The surface covered by the binder was a patch of strands and adjoining loops on an AraC-type arabinose-binding/dimerisation domain-containing protein from Myxococcia. The binder was a 115-residue nanobody (VHH).

Target sequence, possibly a single domain of the protein: MFDVTELDQEVRAEATFERNGYAARTLVRTADLRIVFIAMSEGSHIKEHEASETASIHVVKGHVRVGLADRAADLREGQLLVLDSGLRHDVEAAADSAFLLTLGWSK

Starting binder: EVQLVESGGGLVQTGDSLRLSCAASGSIFRGLLMAWFRQAPGKQRELVARVWISGNAVYADFAKVRFTISRDTAKQTVYLQMSSLRPEDTAVYYCAVLTWTTSYWGQGTQVTVSS

A model of the two together, with the target as the first chain:
């Protein structure tokens, strides 16, 4: 069982967060599921990358923006975005934010 | 309604630099993500670079070293500084505002790089 409020406090206390303005913690890593908690400070930016599997981004605190090659999403607390496998994207925090990244595995 | 007008294209030689400009106008416009795309004859339109209102940017691999995207939010303008131009950079360059539902596009400006 995970508490996102406690996770947010813990992850924001990490040295990585102080250096980069964001940090991540893997909560679940099984053969067919990965769940990652990410905390971001306002204005921080996760550079463009690609999820190897279908992923969801679920904002649990604040406001994040997701950029794709030809569109942009503006996600607030409670909103969820699904990214098809292979889509390159970047993430910017418009406020202090946290989100859950869930990756499913195809066989 | 948002209108985008590109300028700064032209004919240049290999190794030259060019600066493209794109002015946005219209009703309330808060382009959170602005971008430059290009389309060469017979090819699909491709992203060159995109930039958030904060100034954070993403570049295509071919552009990472030679091109710089920037914006002036007060003037509602986005720029593409292109350096060390090559013949393969020959294309129509389009300015865009990217949104989730509808993206807005300029008419394009031609860049031609001779050998």
């Amino acid at each position: 069982m995970f508490d996102v409020t406690e996770l947010d406090q813990e992850v924001r206390a990490e040295a990585t967060f102080e250096r980069n303005g964001y940090a991540a913690r893997t909560l679940v890593r099984t053969a067919d599921l990965r769940i990652v908690f990410i905390a971001m400070s306002e204005g921080s930016h996760i550079k463009e990358h690609e999820a190897s599997e279908t992923a969801s981004i679920h904002v649990v605190k604040g406001h994040v923006r997701v950029g794709l090659a030809d569109r942009a999403a503006d996600l607030r607390e409670g909103q969820l975005l699904v990214l098809d496998s292979g889509l390159r994207h970047d993430v910017e925090a418009a406020a202090d934010s946290a989100f859950l990244l869930t990756l499913g595995w195809s066989k | 309604e948002v209108q985008l007008v590109e300028s700064g294209g032209g004919l240049v030689q290999t190794g030259d630099s060019l600066r493209l400009s794109c002015a946005a106008s219209g009703s309330i416009f808060r382009g959170l993500l602005m971008a430059w795309f290009r389309q060469a004859p017979g090819k699909q339109r491709e992203l060159v670079a995109r930039v958030w209102i904060s100034g954070n940017a993403v570049y295509a691999d071919f552009a990472k070293v030679r091109f710089t995207i920037s914006r002036d939010t007060a003037k509602q303008t986005v720029y593409l500084q292109m350096s060390s131009l090559r013949p393969e950079d020959t294309a129509v360059y389009y300015c865009a505002v990217l949104t989730w539902t509808t993206s807005y596009w300029g008419q394009g400006t031609q860049v031609t790089v001779s050998s």

Nothing was measured in the laboratory, and all structures and outcomes were computed predictions. Residues were numbered sequentially along each chain, without an antibody numbering scheme. Every edit was made in the binder, and each trial was compared with the parent, the best design up to that point.

In trial 1, the variant with p.Arg50Phe, p.Ile53Leu and p.Asn56Met in CDR2 had a predicted affinity far below the parent's. No reliable binding arrangement emerged. In the parent, Arg50 formed salt bridges with target Glu48 and Asp90 and hydrogen bonds to the backbone of target Gly67 and Leu68, while Asn56 hydrogen-bonded to target Glu92. Ile53 only grazed target Arg65. Stripping polar partners from an acidic patch was a plausible cause, although the edits were not separated here. All three were dropped.

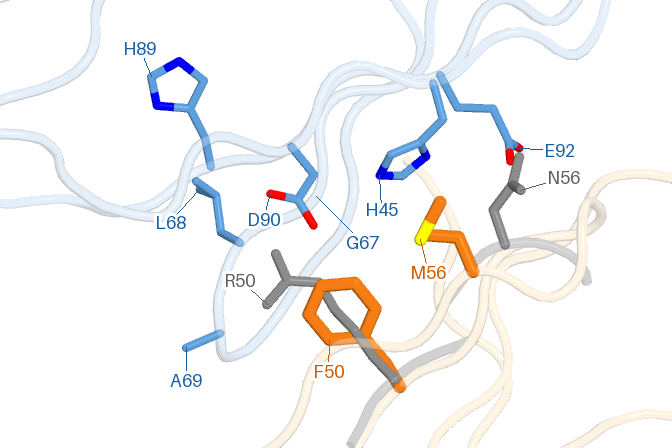
The p.Arg50Phe and p.Asn56Met edits near target His45, Asp90 and Glu92, with old side chains in gray, new ones in orange and target residues in blue. Throughout, dashed lines are the polar contacts of just the one model drawn; the text counts only contacts that most of the models share.

When p.Asn56Tyr was introduced alone in trial 2, predicted affinity fell. Tyrosine still lay against target His45, as asparagine had, but lost the hydrogen bond to target Glu92. The short amide was probably better placed to reach that carboxylate, and the parent was kept.

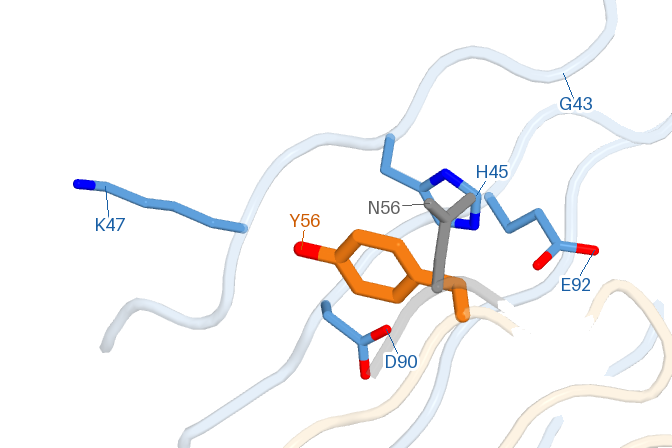
The p.Asn56Tyr edit beside target His45, Asp90 and Glu92.

With p.Leu33Phe in CDR1 and p.Leu98Gly and p.Thr99Arg in CDR3, trial 3 was predicted to hold the target far more weakly. The variant could not be placed with confidence and was discarded. In the parent, Leu33 rested on target Ala72, Leu98 covered target Asp70 and Arg71, and Thr99 shared a backbone hydrogen bond with target Ala72. All three edits thus bore on one short stretch of the target, and none could be blamed individually.

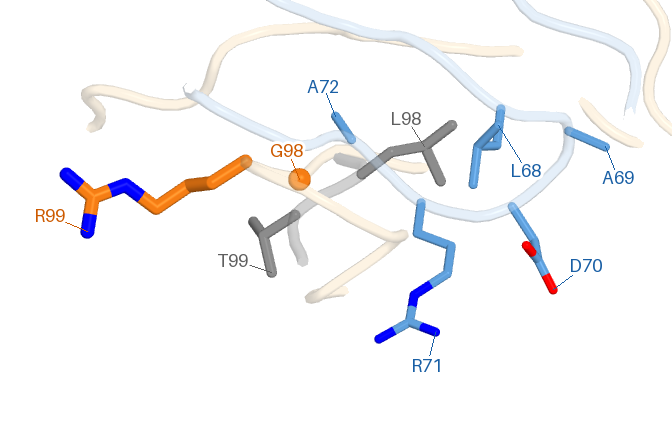
The p.Thr99Arg and p.Leu98Gly edits, overlaid on the parent's pose, beside target Leu68 to Ala72.

Trial 4 tested p.Asn56Asp: modelled binding deteriorated. Aspartate stayed against target His45 but, lacking the amide's hydrogen-bond donor, no longer bonded to target Glu92. Binder Trp100 also lost contact with target Leu68. Keeping the size of asparagine was apparently not enough, and the edit was rejected.

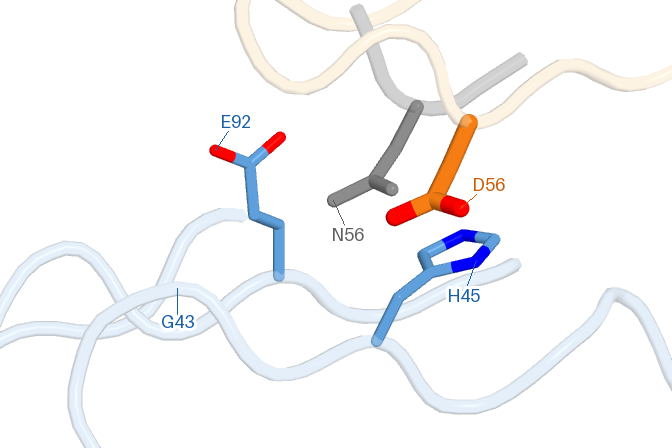
The p.Asn56Asp edit beside target Gly43, His45 and Glu92.

In trial 5, the expected affinity of the CDR1 variant p.Leu32Tyr stayed about level with the parent's. Leucine had only brushed target Arg65 and Asp74, and tyrosine made no lasting contact. Elsewhere, binder Phe37 reached target Asp70 while binder Trp52 left target Ala72. The position seemed peripheral, and the parent was unchanged.

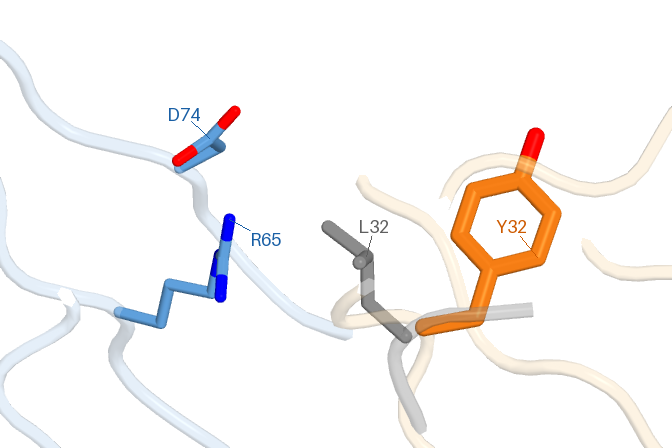
The p.Leu32Tyr edit near target Arg65 and Asp74.

When p.Tyr59Arg was placed in CDR2 in trial 6, computed affinity roughly held. Both side chains made only marginal contact with target Glu48, so the added positive charge yielded no salt bridge. Binder Trp52 lost its packing on target Asp90, and binder Trp100 its packing on target Leu68, at no evident cost. The edit was not retained.

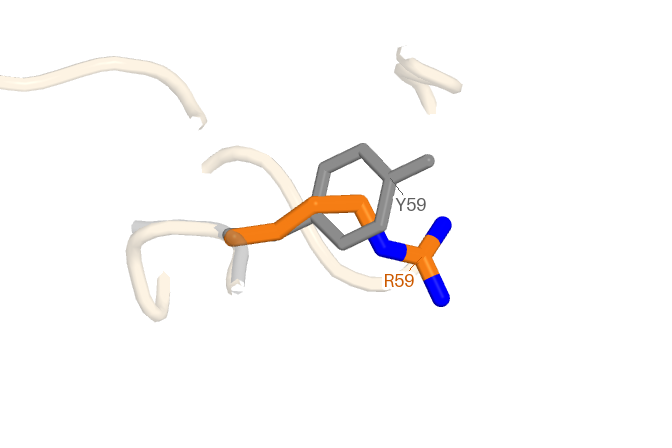
The p.Tyr59Arg edit, with no target residue close enough to be drawn.

With p.Leu32Ala, trial 7 was predicted to hold the target more tightly, and the variant became the parent. Alanine gave up leucine's faint contacts with target Arg65 and Asp74. Binder Phe37 gained target Asp70, but binder Trp52 lost packing on target Ala72 and Asp90, and binder Ser103 lost its hydrogen bond to the target Asp70 backbone. These changes did not explain the gain, particularly as tyrosine had produced several of them without benefit.

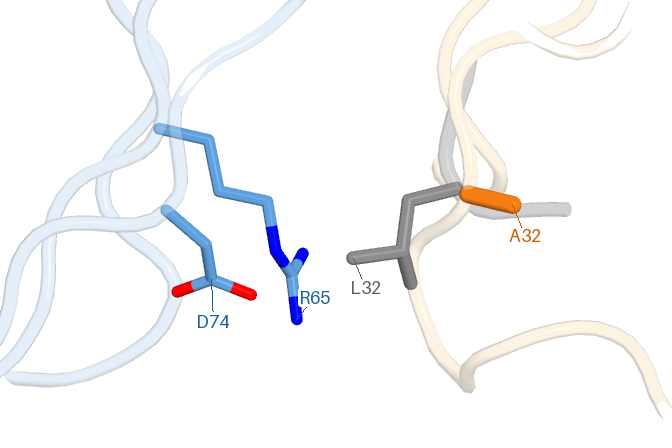
The p.Leu32Ala edit near target Arg65 and Asp74.

Trial 8 applied p.Asn56Tyr to the new parent: predicted binding worsened. The ring lay against target Asp90 as well as His45, but the hydrogen bond to target Glu92 was again missing, and binder Arg50 lost packing on target Gly67. The extra ring contact apparently did not compensate, so Asn56 remained.

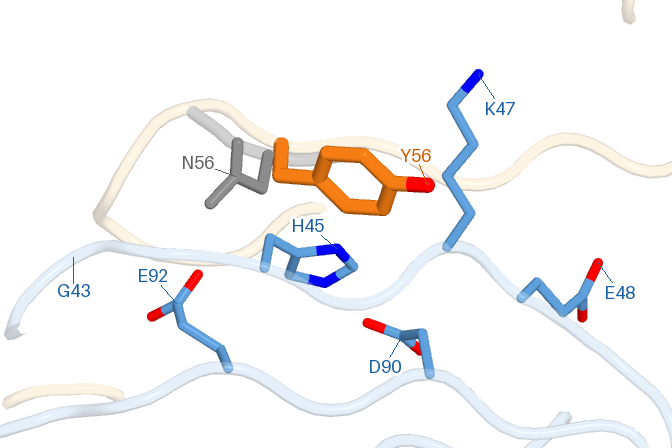
The p.Asn56Tyr edit among target His45, Glu48, Asp90 and Glu92.

In trial 9, the p.Ile53Leu variant had about the same modelled affinity as the parent and was set aside. Isoleucine's glancing contact with target Arg65 disappeared, as did the contact between binder Phe37 and target Asp70. This tolerance suggested that the loss in trial 1 arose mainly from the other two edits.

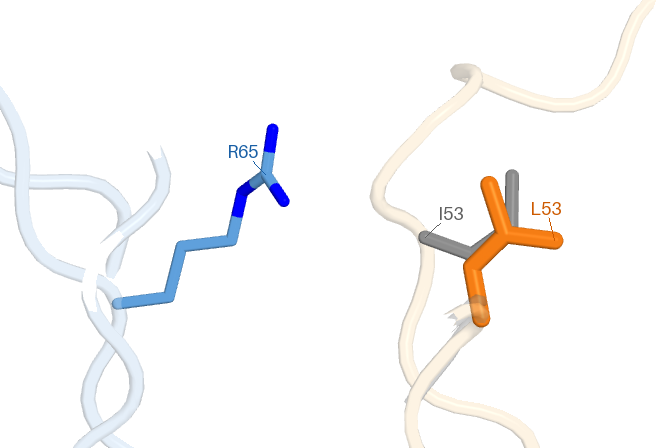
The p.Ile53Leu edit near target Arg65.

When p.Trp52Phe and p.Val58Thr in CDR2 were combined with p.Trp100Phe in CDR3 in trial 10, predicted affinity fell steeply. Phe52 lay against target His45, Arg65, Asp90 and Glu92, but lost tryptophan's contacts with target Val66 and Gly67 and its hydrogen bond to Asp90. Thr58 kept valine's contact with target Glu48 and replaced packing on Asp90 with a hydrogen bond. Phe100 lost target Leu68 and the backbone hydrogen bond to target Arg71, while binder Ser103 regained its bond to target Asp70. The smaller rings probably covered the surface less well, although individual contributions were unresolved. The set was rejected.

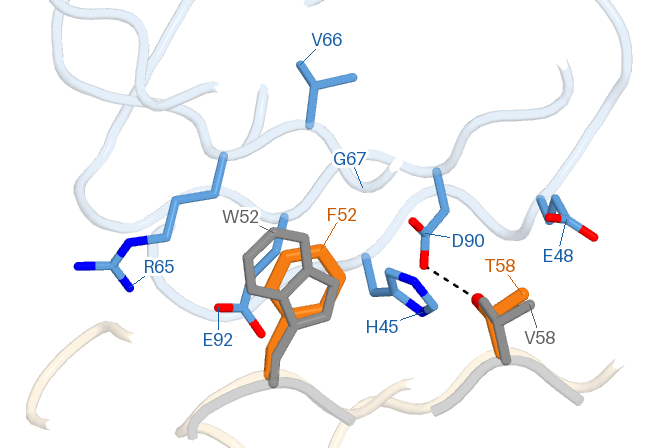
The p.Trp52Phe and p.Val58Thr edits near target Glu48, Arg65 to Gly67, Asp90 and Glu92.

With p.Asn56Lys, trial 11 was expected to hold the target more weakly. Lysine kept the contact with target His45 but, despite its complementary charge, formed neither a salt bridge nor a hydrogen bond with target Glu92. Binder Trp52 regained packing on target Asp90. As with tyrosine and aspartate, the missing bond to Glu92 was the likeliest cause, and the edit was dropped.

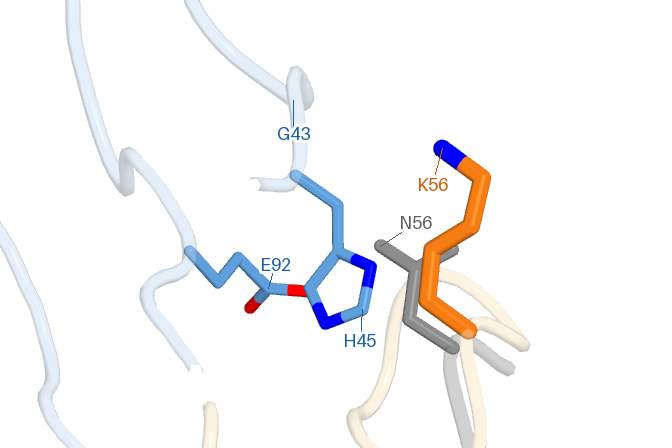
The p.Asn56Lys edit beside target Gly43, His45 and Glu92.

Trial 12 tested p.Leu98Arg: computed binding deteriorated sharply, and the parent stood. Arginine still lay against target Asp70 and Arg71 and added a hydrogen bond to the target Ala69 backbone. Binder Trp52 regained target Ala72, but binder Trp100 lost its backbone bond to target Arg71, and binder Phe37 and Arg50 lost packing on target Asp70 and Gly67, respectively. A compact nonpolar side chain appeared to suit this loop better than a long, charged one.

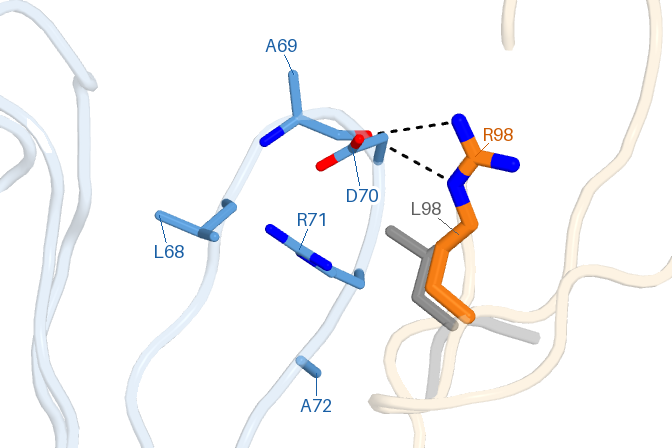
The p.Leu98Arg edit beside target Ala69, Asp70 and Arg71.

In trial 13, the variant with p.Gly31Tyr in CDR1 and p.Leu98Asn and p.Ser103Glu in CDR3 sank far below the parent in predicted affinity. Tyr31 lost glycine's slight contact with target Arg65. Asn98 hydrogen-bonded to the backbone of target Asp70 and Ala72, Glu103 formed a salt bridge with target Arg71, and binder Ala32 and Trp52 gained packing. However, position 98 no longer packed on target Asp70, and target Ala72 lost both its backbone bond to binder Thr99 and its packing against binder Trp100. The new polar contacts may have come at the expense of the original CDR3 fit. No edit was isolated, and none was kept.

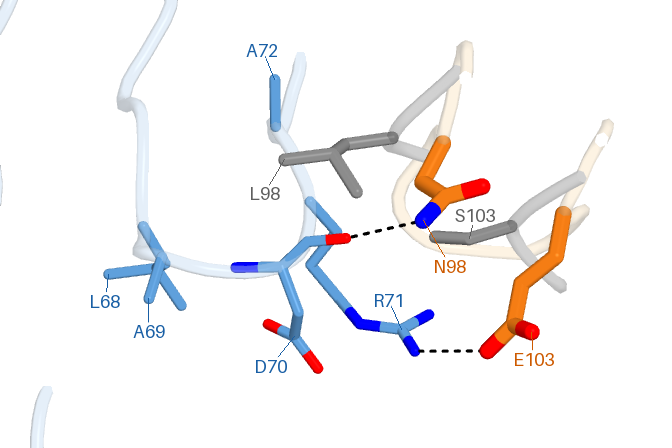
The p.Leu98Asn and p.Ser103Glu edits beside target Asp70, Arg71 and Ala72.

When p.Trp52Val was introduced in trial 14, expected affinity dropped severely. The variant had no dependable position on the target and was discarded. Tryptophan had spanned target Arg65, Val66, Gly67 and Glu92 while hydrogen-bonding to target Asp90. Valine offered neither a broad ring nor a side-chain donor, suggesting that the indole anchored CDR2.

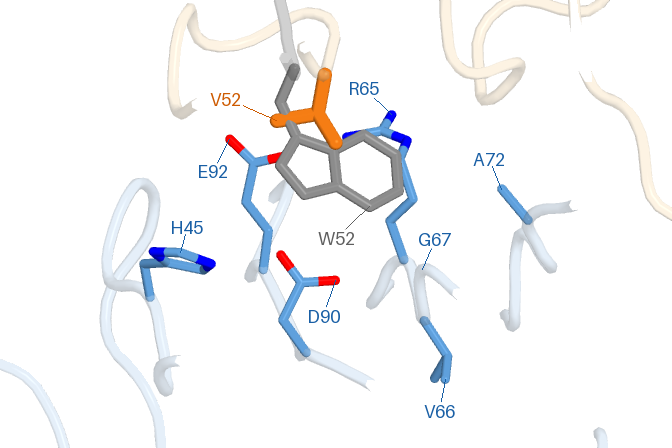
The p.Trp52Val edit near target Arg65 to Gly67, Asp90 and Glu92.

With p.Trp100Leu, trial 15 was predicted to hold the target less tightly. Leucine preserved the backbone hydrogen bond with target Ala72, but lost the one to target Arg71 and all of tryptophan's packing on target Leu68, Arg71, Ala72, Ala73 and Leu81. Binder Phe37 also left target Asp70. Hydrophobicity without the large ring seemed insufficient, and Trp100 was kept.

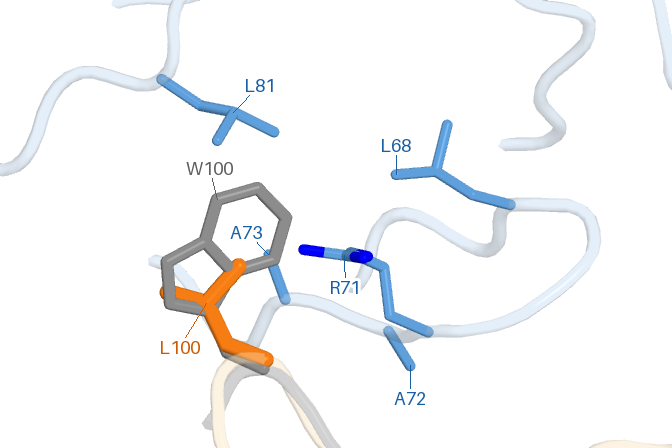
The p.Trp100Leu edit near target Leu68, Arg71 to Ala73 and Leu81.

Trial 16 tested p.Phe29Pro in CDR1: modelled binding improved, and the variant became the parent. Neither residue touched the target consistently. Binder Trp52 regained target Ala72, binder Phe37 and Arg50 lost packing on target Asp70 and Gly67, and binder Arg30 moved close to the like-charged target Arg65. Proline may have restrained the loop, but the contacts did not account for the improvement.

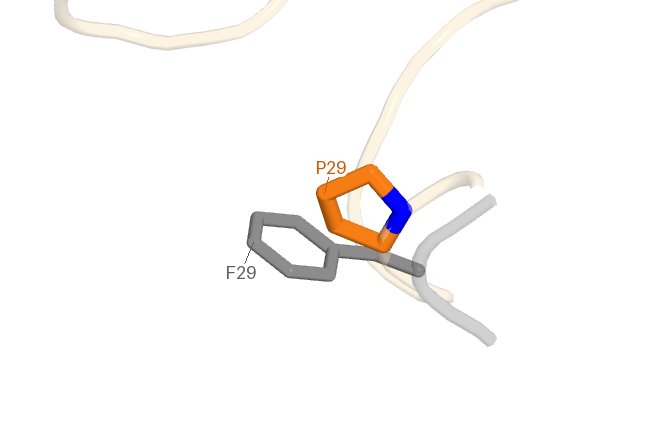
The p.Phe29Pro edit, with no target residue close enough to be drawn.

In trial 17, the predicted affinity of the CDR1 variant p.Arg30Leu remained near the parent's. Leucine removed the positive charge next to target Arg65 and only skimmed that residue. Any repulsion had probably been minor, and the edit was not carried forward.

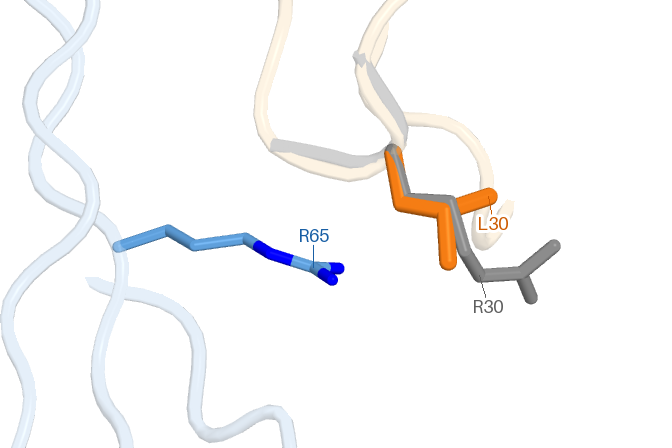
The p.Arg30Leu edit near target Arg65.

When p.Leu33Met, p.Ile53Tyr and p.Asn56Tyr were introduced together in trial 18, computed affinity rose, and all three were adopted. Met33 kept leucine's contact with target Ala72 and extended to target Gly67. Tyr53 made no persistent contact, and Tyr56 lay against target His45 without bonding to Glu92. Binder Leu47, in the framework, reached target Ala69, binder Arg50 regained target Gly67, and binder Arg30 was no longer close to target Arg65. Broader packing may have outweighed the lost hydrogen bond, but no single edit could be credited. Alone, p.Asn56Tyr had twice been unfavorable, so it either depended on its context or was offset by its companions.

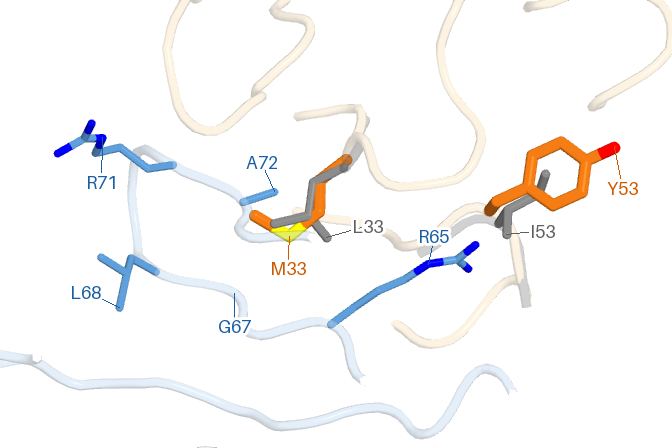
The p.Leu33Met and p.Ile53Tyr edits near target Arg65, Gly67 and Ala72.

This variant was the best overall, with a confidently modelled interface and predicted binding far stronger than that of the starting design. It carried p.Phe29Pro, p.Leu32Ala, p.Leu33Met, p.Ile53Tyr and p.Asn56Tyr.

Final binder: EVQLVESGGGLVQTGDSLRLSCAASGSIPRGAMMAWFRQAPGKQRELVARVWYSGYAVYADFAKVRFTISRDTAKQTVYLQMSSLRPEDTAVYYCAVLTWTTSYWGQGTQVTVSS

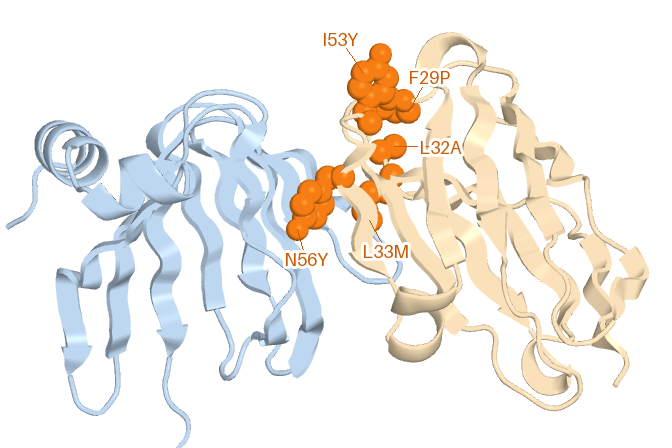
The whole final complex, with the target in pale blue, the binder in pale orange and side chains differing from the start as orange spheres.

Overall, the predictions favored a binder with two large aromatic anchors: Trp52 across target Arg65 to Gly67, hydrogen-bonded to Asp90, and Trp100 against target Leu68, Arg71 to Ala73 and Leu81. They also favored a compact nonpolar residue at binder position 98, over target Asp70 and Arg71, with the backbones of binder Thr99 and Trp100 bonded to target Ala72. The target's acidic patch was met by binder Arg50 at Glu48 and Asp90 and by binder Ser54 at Glu92, although neither was tested alone. Asparagine was preferred at binder position 56 in every single-edit comparison, and tyrosine entered only alongside Met33 and Tyr53. At the CDR1 periphery, Pro29 and Ala32 were favored for reasons the contacts left unclear. The changes to avoid were shrinking either tryptophan, making position 98 polar or charged, and disturbing the CDR3 backbone pairing for the sake of new polar contacts.